# Fitting a helical minibinder to a SnoaL-like protein

The binder covered an exposed helix, a neighbouring strand and several loops of a SnoaL-like domain-containing protein from Sphingomonadaceae. All structures and binding effects described here were computed, and however reasonable they look, none was measured.

Target sequence: MDRLFPRSAHLWPDRRNGILTADDYFAIQRLINIYFVHVDGADFDAAGSLFDRADMIYTATGRHIHQDGAAVAALMRSFVKLHGPDERPLTRHHSGNLTIEPDGDARASARCSAIIFQAAPGFPLQPIAEASYCDRFAKDGDAWHFTRREMEMTLTGDLSQHLLREA

Starting binder, 67 residues: GLSLRQAYALIAAIAFDIYEAMMKNASPEEREEIKEAFREFMDELDELYRELKELEERRRRRRRRRR

Here is the predicted structure of the unmutated complex.
Amino acid sequence: MDRLFPRSAHLWPDRRNGILTADDYFAIQRLINIYFVHVDGADFDAAGSLFDRADMIYTATGRHIHQDGAAVAALMRSFVKLHGPDERPLTRHHSGNLTIEPDGDARASARCSAIIFQAAPGFPLQPIAEASYCDRFAKDGDAWHFTRREMEMTLTGDLSQHLLREA
Amino acid sequence: GLSLRQAYALIAAIAFDIYEAMMKNASPEEREEIKEAFREFMDELDELYRELKELEERRRRRRRRRR
């Protein structure tokens, strides 16, 4: 059975090139989660900096930002509505349905969705949208980073208190 | 009219649309030049916004105290 030599990609993907450790899964999960923390905190520079080495694609508009985290941050500032003197989005992104898979040597892919909740003056706590994310990652030394994100707002509710314009 | 926040967002949106248009068919060298120019513009816009926002807040506090 395992006497076939070589164990080539001719028959199956080479699983040796696609193995992730438990620490790799946690690091990738952290990258995905910290993005949402930064956006909900209106720390758009921190959120954008995650994509310094990534292609960011907004599928609804066809926007594509090539390895420019500052441009990602600026785009978010152009469309995210901020409330009150503290300039807060008053949103909470909660991700779910996360899957992480090997994507070749020192690479990974992930899929998740996020439900965006918001509460603001005169706007009761409610889900305002669901977004879908298709992500790719590479490991450089001990550190993982995004190489690609495709983002789509897939289900929409009342976005009037969150967005000034379509992204 | 537009609030200061709304005006900022509009300017940022127009600047980004220019960035996006310039990036279309840009060479690698041109991409780096466009990134730098856009970053410099947005840094200046952000600083201007912060200064005007602070001034706006001080003007509101002065008007409230005089009433």
């Amino acid at each position: 059975m395992d006497r076939l030599f070589p164990r080539s990609a001719h028959l199956w993907p080479d699983r040796r090139n696609g193995i992730l450790t438990a620490d790799d899964y946690f690091a990738i999960q952290r990258l995905i989660n910290i993005y949402f923390v930064h956006v909900d905190g209106a720390d758009f520079d921190a959120a954008g900096s995650l994509f310094d080495r990534a292609d960011m694609i907004y599928t609804a508009t066809g926007r594509h930002i090539h390895q420019d985290g500052a441009a990602v941050a600026a785009l978010m500032r152009s469309f995210v509505k901020l409330h009150g003197p503290d300039e807060r989005p008053l949103t909470r992104h909660h991700s779910g349905n996360l899957t992480i898979e090997p994507d070749g040597d020192a690479r990974a892919s992930a899929r998740c969705s996020a439900i965006i909740f918001q509460a603001a003056p005169g706007f009761p706590l409610q889900p305002i949208a669901e977004a879908s994310y298709c992500d790719r990652f590479a490991k450089d030394g001990d550190a993982w980073h995004f190489t690609r994100r495709e983002m789509e707002m897939t289900l929409t509710g009342d976005l009037s208190q969150h967005l000034l314009r379509e992204a | 009219g537009l609030s200061l926040r709304q005006a900022y967002a509009l300017i940022a949106a127009i600047a980004f649309d220019i960035y996006e248009a310039m990036m279309k068919n840009a060479s690698p060298e041109e991409r780096e030049e466009i990134k730098e120019a856009f970053r410099e513009f947005m840094d200046e816009l952000d600083e201007l916004y912060r200064e005007l926002k602070e001034l706006e807040e001080r003007r509101r506090r002065r008007r409230r105290r005089r009433r």

The binder's first helix laid Ala9 and Ala12 against target Ser78, and Phe16 against target Arg63, Ile65, Ala71 and Leu75. Its second helix covered target Ala74 with Phe38 and Met42. Around this centre, the target's Arg63, Asp68 and Glu87 formed salt bridges with the binder. Each design was made from the best one so far, the parent.

## Q6E, Y8R and S27G

With Q6E, Y8R and S27G, the design was predicted to bind far worse, and could not be placed reliably. Binder Tyr8 had rested on target Arg77, so an arginine there may have been repelled. Binder Gln6 and the loop residue Ser27 had lacked steady contacts, though their mutations may have contributed.

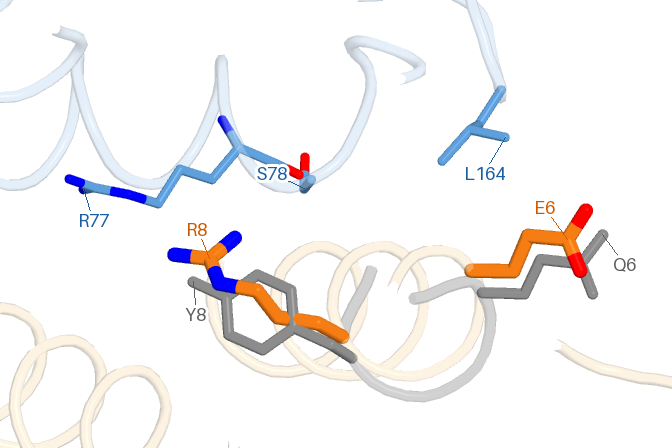
Y8R and Q6E laid onto the parent's pose, with old side chains gray, new ones orange, and target Arg77, Ser78 and Leu164 blue. Dashes in these pictures mark polar contacts in a single prediction; the discussion ignores those that don't recur across predictions.

## R5M and K53G

R5M with K53G was expected to give a much weaker binder. Binder Arg5 had touched target Leu82 and paired with Glu87, whereas methionine met target Leu164 instead. Binder Ala9, Ala12 and Ala13 also lost their contacts, suggesting that the first helix had shifted. Gly53 gave up a faint contact with target Glu87 and may have loosened the second helix.

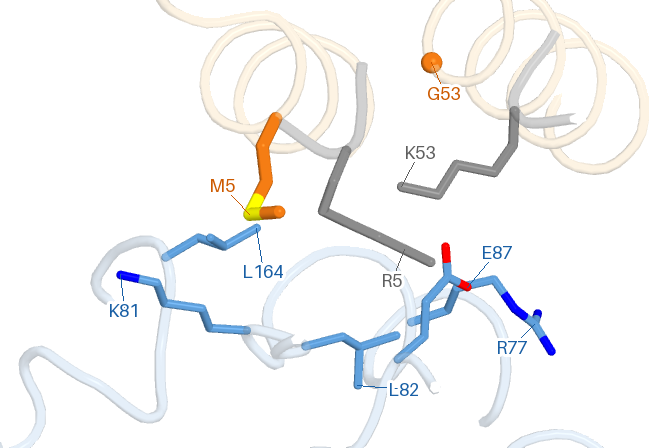
R5M and K53G with target Leu82, Glu87 and Leu164.

## R5H, K35T and Y49K

The combination of R5H, K35T and Y49K was predicted to bind far worse. Its placement was uncertain, but the parent suggested a reason. Binder Arg5 and Tyr49 had both held target Glu87, while binder Lys35 had hydrogen-bonded to the backbone of target Gln67. Both ends of the interface were altered at once.

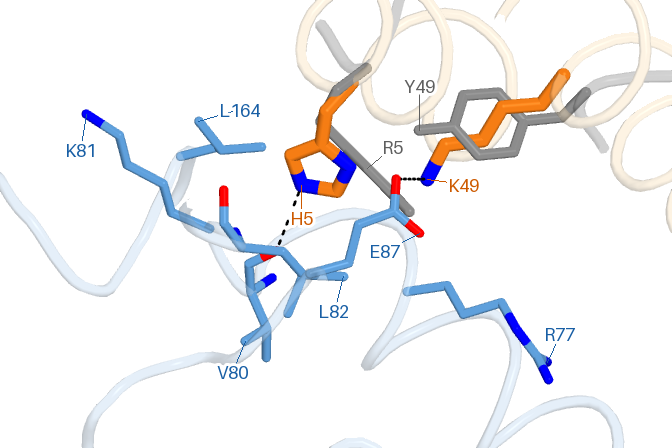
R5H and Y49K near target Leu82 and Glu87.

## F16V, M42T and R65I

F16V, M42T and R65I left predicted binding about the same. Binder Val16 no longer reached the target strand, settling on target Ala74 and Leu75, while binder Thr42 only grazed the Ala74 that methionine had covered. Position 65, in the binder's tail, made no steady contact either way.

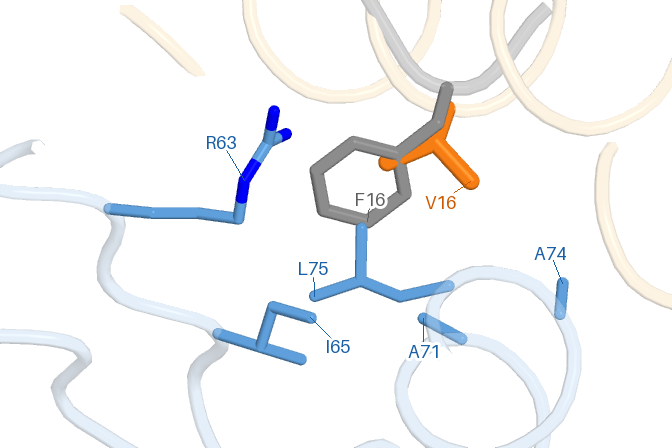
F16V among target Arg63, Ile65, Ala71, Ala74 and Leu75.

## A12S, A13T and K35R

A much weaker binder was expected from A12S, A13T and K35R, and no dependable complex emerged. The two alanines had sat against target Ser78 and Arg165, where hydroxyl groups may have been awkward to accommodate. Replacing binder Lys35, beside target Gln67 and Asp68, could also have been responsible.

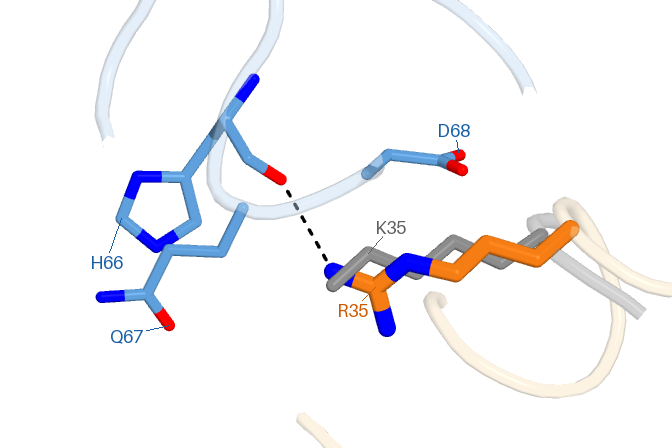
K35R beside target His66, Gln67 and Asp68.

## R5Q and Q6E

The design carrying R5Q and Q6E was predicted to bind better and became the parent. Binder Gln5 stayed against target Leu82 and hydrogen-bonded to the backbone of Val80, a job well suited to an amide. Target Glu87 now paired with binder Lys53. Binder Glu6 only brushed target Lys81 and Leu164, but both mutations made this end of the helix less positive, which may have suited the basic residues nearby.

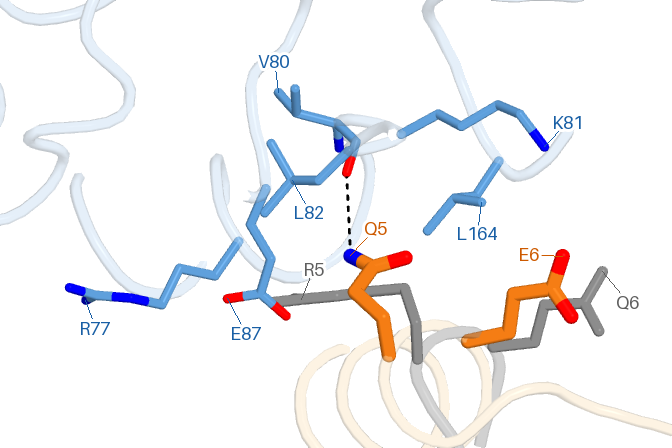
R5Q and Q6E with target Val80, Lys81, Leu82 and Glu87.

## A13S, F38I and K53A

Adding A13S, F38I and K53A gave a design predicted to bind far worse, with no trustworthy placement. In the parent, binder Ala13 had met target Arg165, Phe38 had covered target Ala71 and Ala74, and Lys53 had paired with target Glu87. Added polarity, reduced nonpolar cover or the missing charge could each have mattered.

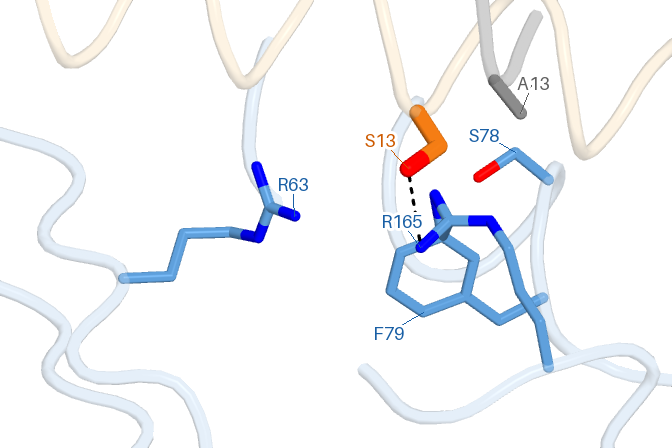
A13S near target Arg63, Ser78, Phe79 and Arg165.

## D17H and Y19P

D17H and Y19P were expected to make a far weaker binder, and the bound arrangement was unresolved. Binder Asp17 had formed a salt bridge with target Arg63, and Tyr19 a hydrogen bond with target Asp68. Histidine lacks the negative charge, and proline probably distorted the first helix as well as removing the hydrogen bond.

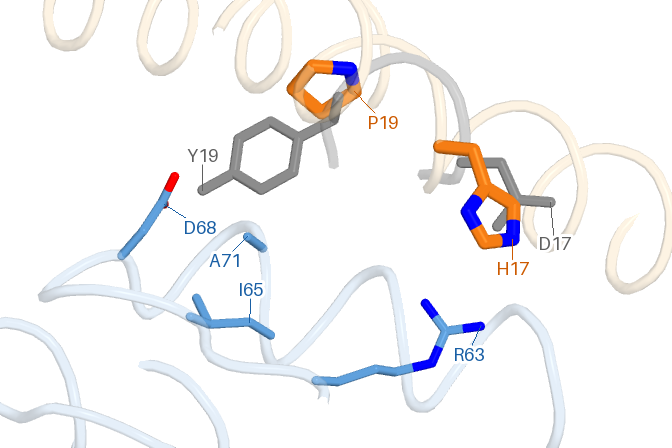
D17H and Y19P laid onto the parent's pose, with target Arg63, Asp68 and Ala71.

## D46N and K53R

Predicted binding was essentially unchanged by D46N and K53R, both in the second helix. Binder Arg53 kept the salt bridge to target Glu87 and added a hydrogen bond to the backbone of Pro85, while Asn46 skimmed target Arg77. The extra contacts brought no evident advantage, and the parent stayed.

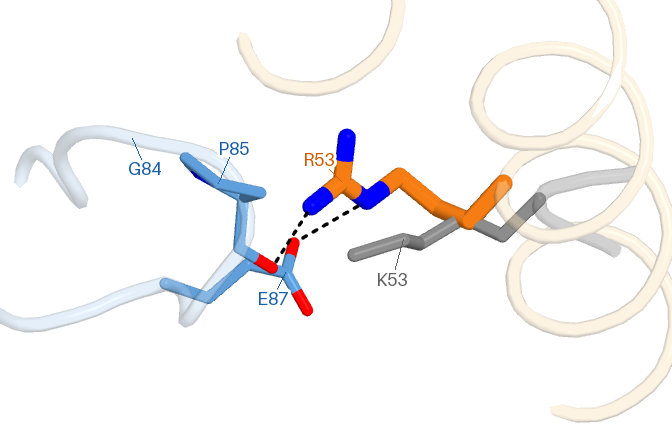
K53R beside target Gly84, Pro85 and Glu87.

## Y19H, L45F and E57R

With Y19H, L45F and E57R, the design was predicted to bind about as well as the parent. Binder His19 preserved the hydrogen bond to target Asp68 but left Ala71, and the other two positions had no steady contacts. Elsewhere, gains at target Arg77 and Ala70 may have offset the loss of binder Gln5's hydrogen bond.

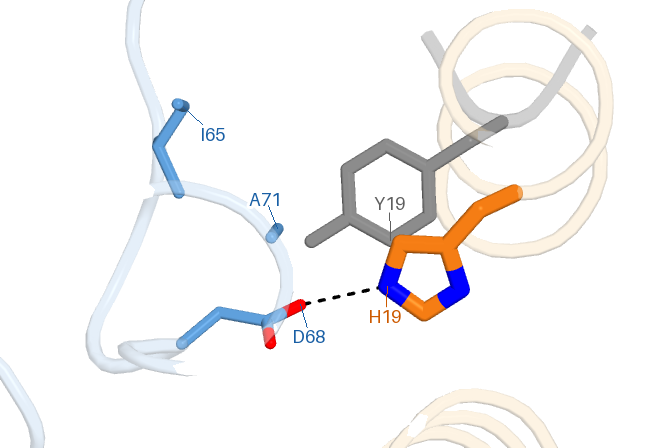
Y19H with target Ile65, Asp68 and Ala71.

## Q5L and Y8D

The pair Q5L and Y8D was predicted to bind worse. Binder Leu5 touched target Leu82 and Glu87, but its side chain could not hydrogen-bond to Val80. Binder Asp8 formed a salt bridge with target Arg77, which apparently did not repay the combined loss of that hydrogen bond and the tyrosine ring.

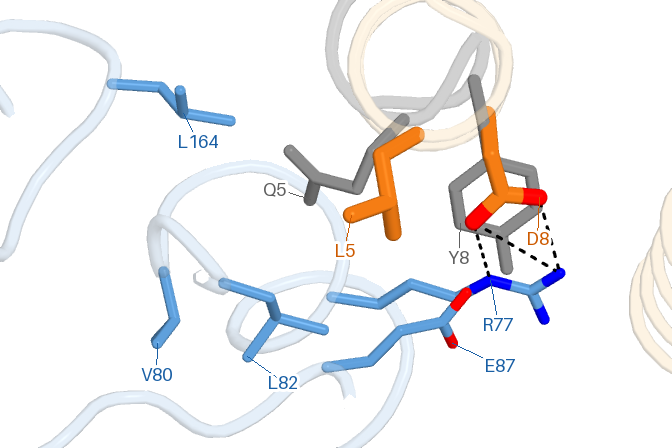
Q5L and Y8D with target Arg77, Val80, Leu82 and Glu87.

## Y8E and Y49K

Y8E and Y49K were expected to yield a much weaker binder. Yet salt bridges appeared from binder Glu8 and Asp46 to target Arg77, and from binder Lys49 to target Glu87. Exposed ion pairs compete with water, and these were probably poor substitutes for the broad surfaces of the tyrosines.

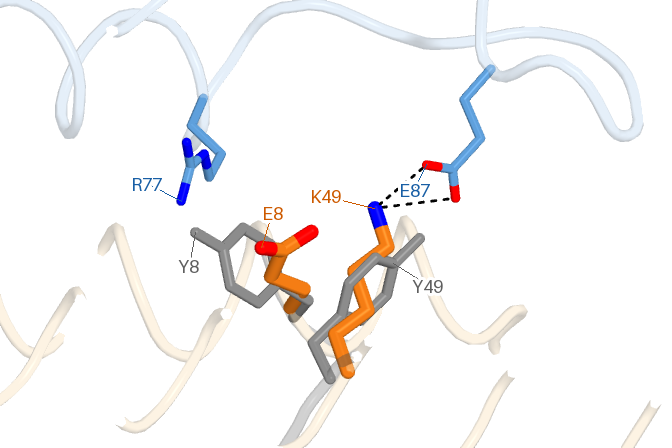
Y8E and Y49K with target Arg77 and Glu87.

## L10A and F16L

L10A and F16L made little difference to predicted binding. Binder position 10 remained at the fringe of target Arg165. Leu16, like valine earlier, lay on target Ala74 and Leu75, suggesting that this binder position did not require an aromatic ring.

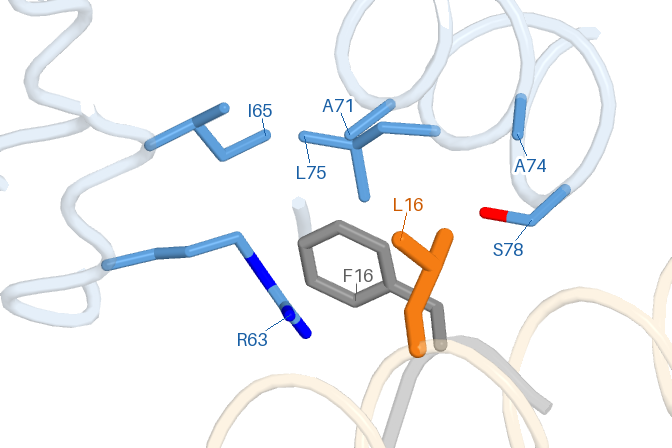
F16L among target Ile65, Ala71, Ala74 and Leu75.

## F16V, E36A and R65I

A stronger binder was expected from F16V, E36A and R65I, and all three were carried forward. Binder Val16 again met target Ala74 and Leu75, while target Asp68 gained packing from binder Tyr19 and regained its starting salt bridge with binder Arg39. Neither Ala36 nor Ile65 of the binder made steady contact.

F16V and R65I had been neutral alongside M42T, on an earlier parent. Removing Glu36 from the second helix may have freed Arg39 or eased repulsion from target Asp68, but no design isolated that mutation.

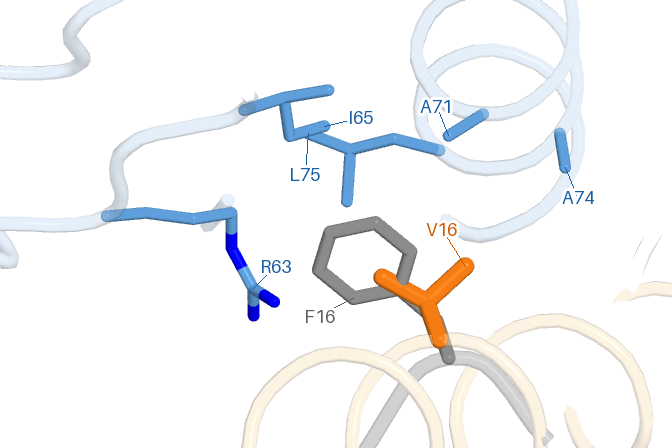
F16V with target Arg63, Ile65, Ala74 and Leu75.

## Y19H, D46N and K53R

Y19H, D46N and K53R were predicted to leave binding much as it was, and were not kept. Binder His19 held target Asp68, Asn46 met target Arg77, and Arg53 engaged target Pro85 and Glu87. Binder Gln5 gained a hydrogen bond to the backbone of target Leu82, but binder Arg39 lost its salt bridge, so gains and losses may have cancelled.

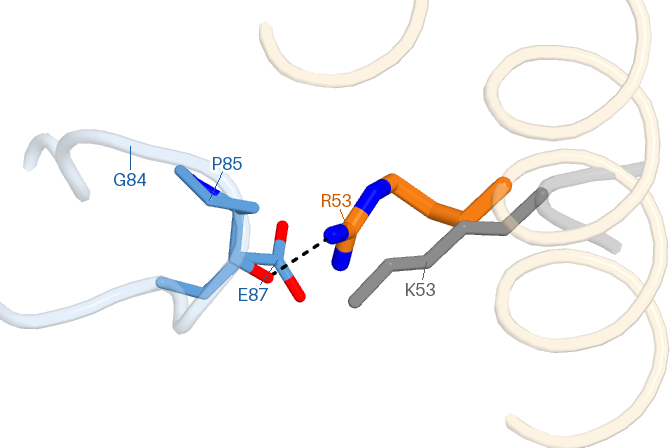
K53R near target Pro85 and Glu87.

## Q5E and K53F

The design with Q5E and K53F was predicted to bind far worse and found no convincing position on the target. Glutamate lacks the amide that had donated a hydrogen bond to target Val80, and phenylalanine cannot form a salt bridge with target Glu87. That acid may also have repelled binder Glu5.

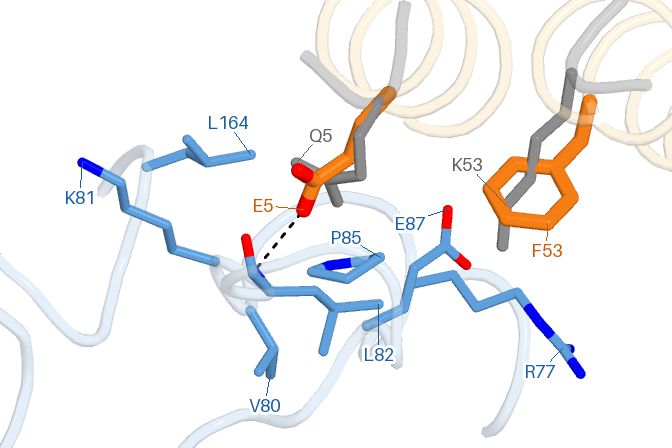
Q5E and K53F with target Val80, Leu82, Pro85 and Glu87.

## E6K and A12I

E6K with A12I was expected to produce a far weaker binder. Binder Ile12 reached target Ala74, Arg77 and Ser78, but binder Ala13 and Val16 lost their contacts, as though the larger side chain had propped the helices apart. Binder Lys6 only glanced off target Leu164, although its reversed charge may have contributed.

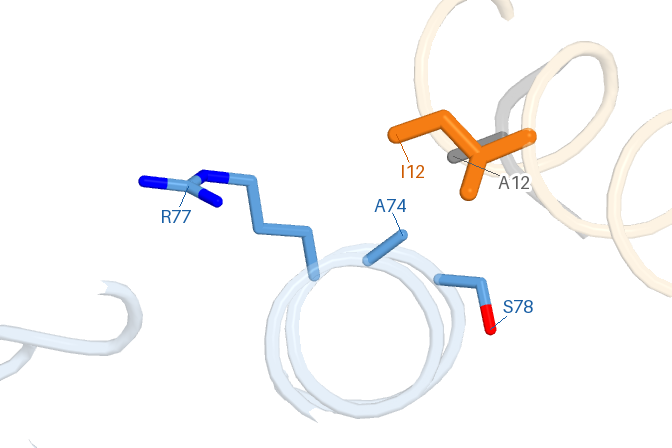
A12I against target Ala74, Arg77 and Ser78.

## The design with R5Q, Q6E, F16V, E36A and R65I

The best design carried R5Q, Q6E, F16V, E36A and R65I. It was predicted to bind better than the starting binder, with a confidently modelled interface.

Final sequence: GLSLQEAYALIAAIAVDIYEAMMKNASPEEREEIKAAFREFMDELDELYRELKELEERRRRRRRIRR

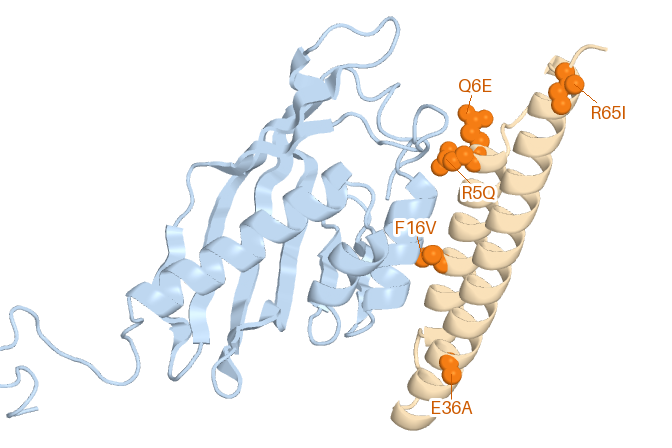
The final complex, with the target pale blue, the binder pale orange, and side chains that differ from the start as orange spheres.

## What this target wants from a binder

The predictions favored a close fit along the target helix, with alanines at binder positions 9, 12 and 13 facing target Ser78 and Arg165. Position 16 accepted nonpolar valine, leucine or phenylalanine. Binder Phe38 and Met42 covered target Ala74, and the best designs kept tyrosines at 8 and 49 against target Arg77 and Glu87.

At the rim, the models favored a hydrogen-bond donor, glutamine, at binder position 5, and lysine or arginine at 53 for target Glu87. Binder Asp17 and Glu20 answered target Arg63, while binder Lys35, Arg39 and a tyrosine or histidine at 19 surrounded target Asp68.

Because mutations came in groups, the warnings are inferences. The predictions went against bulk or polarity at binder positions 12 and 13, proline within the first helix, and charged replacements for Tyr8 or Tyr49, even when those created new salt bridges.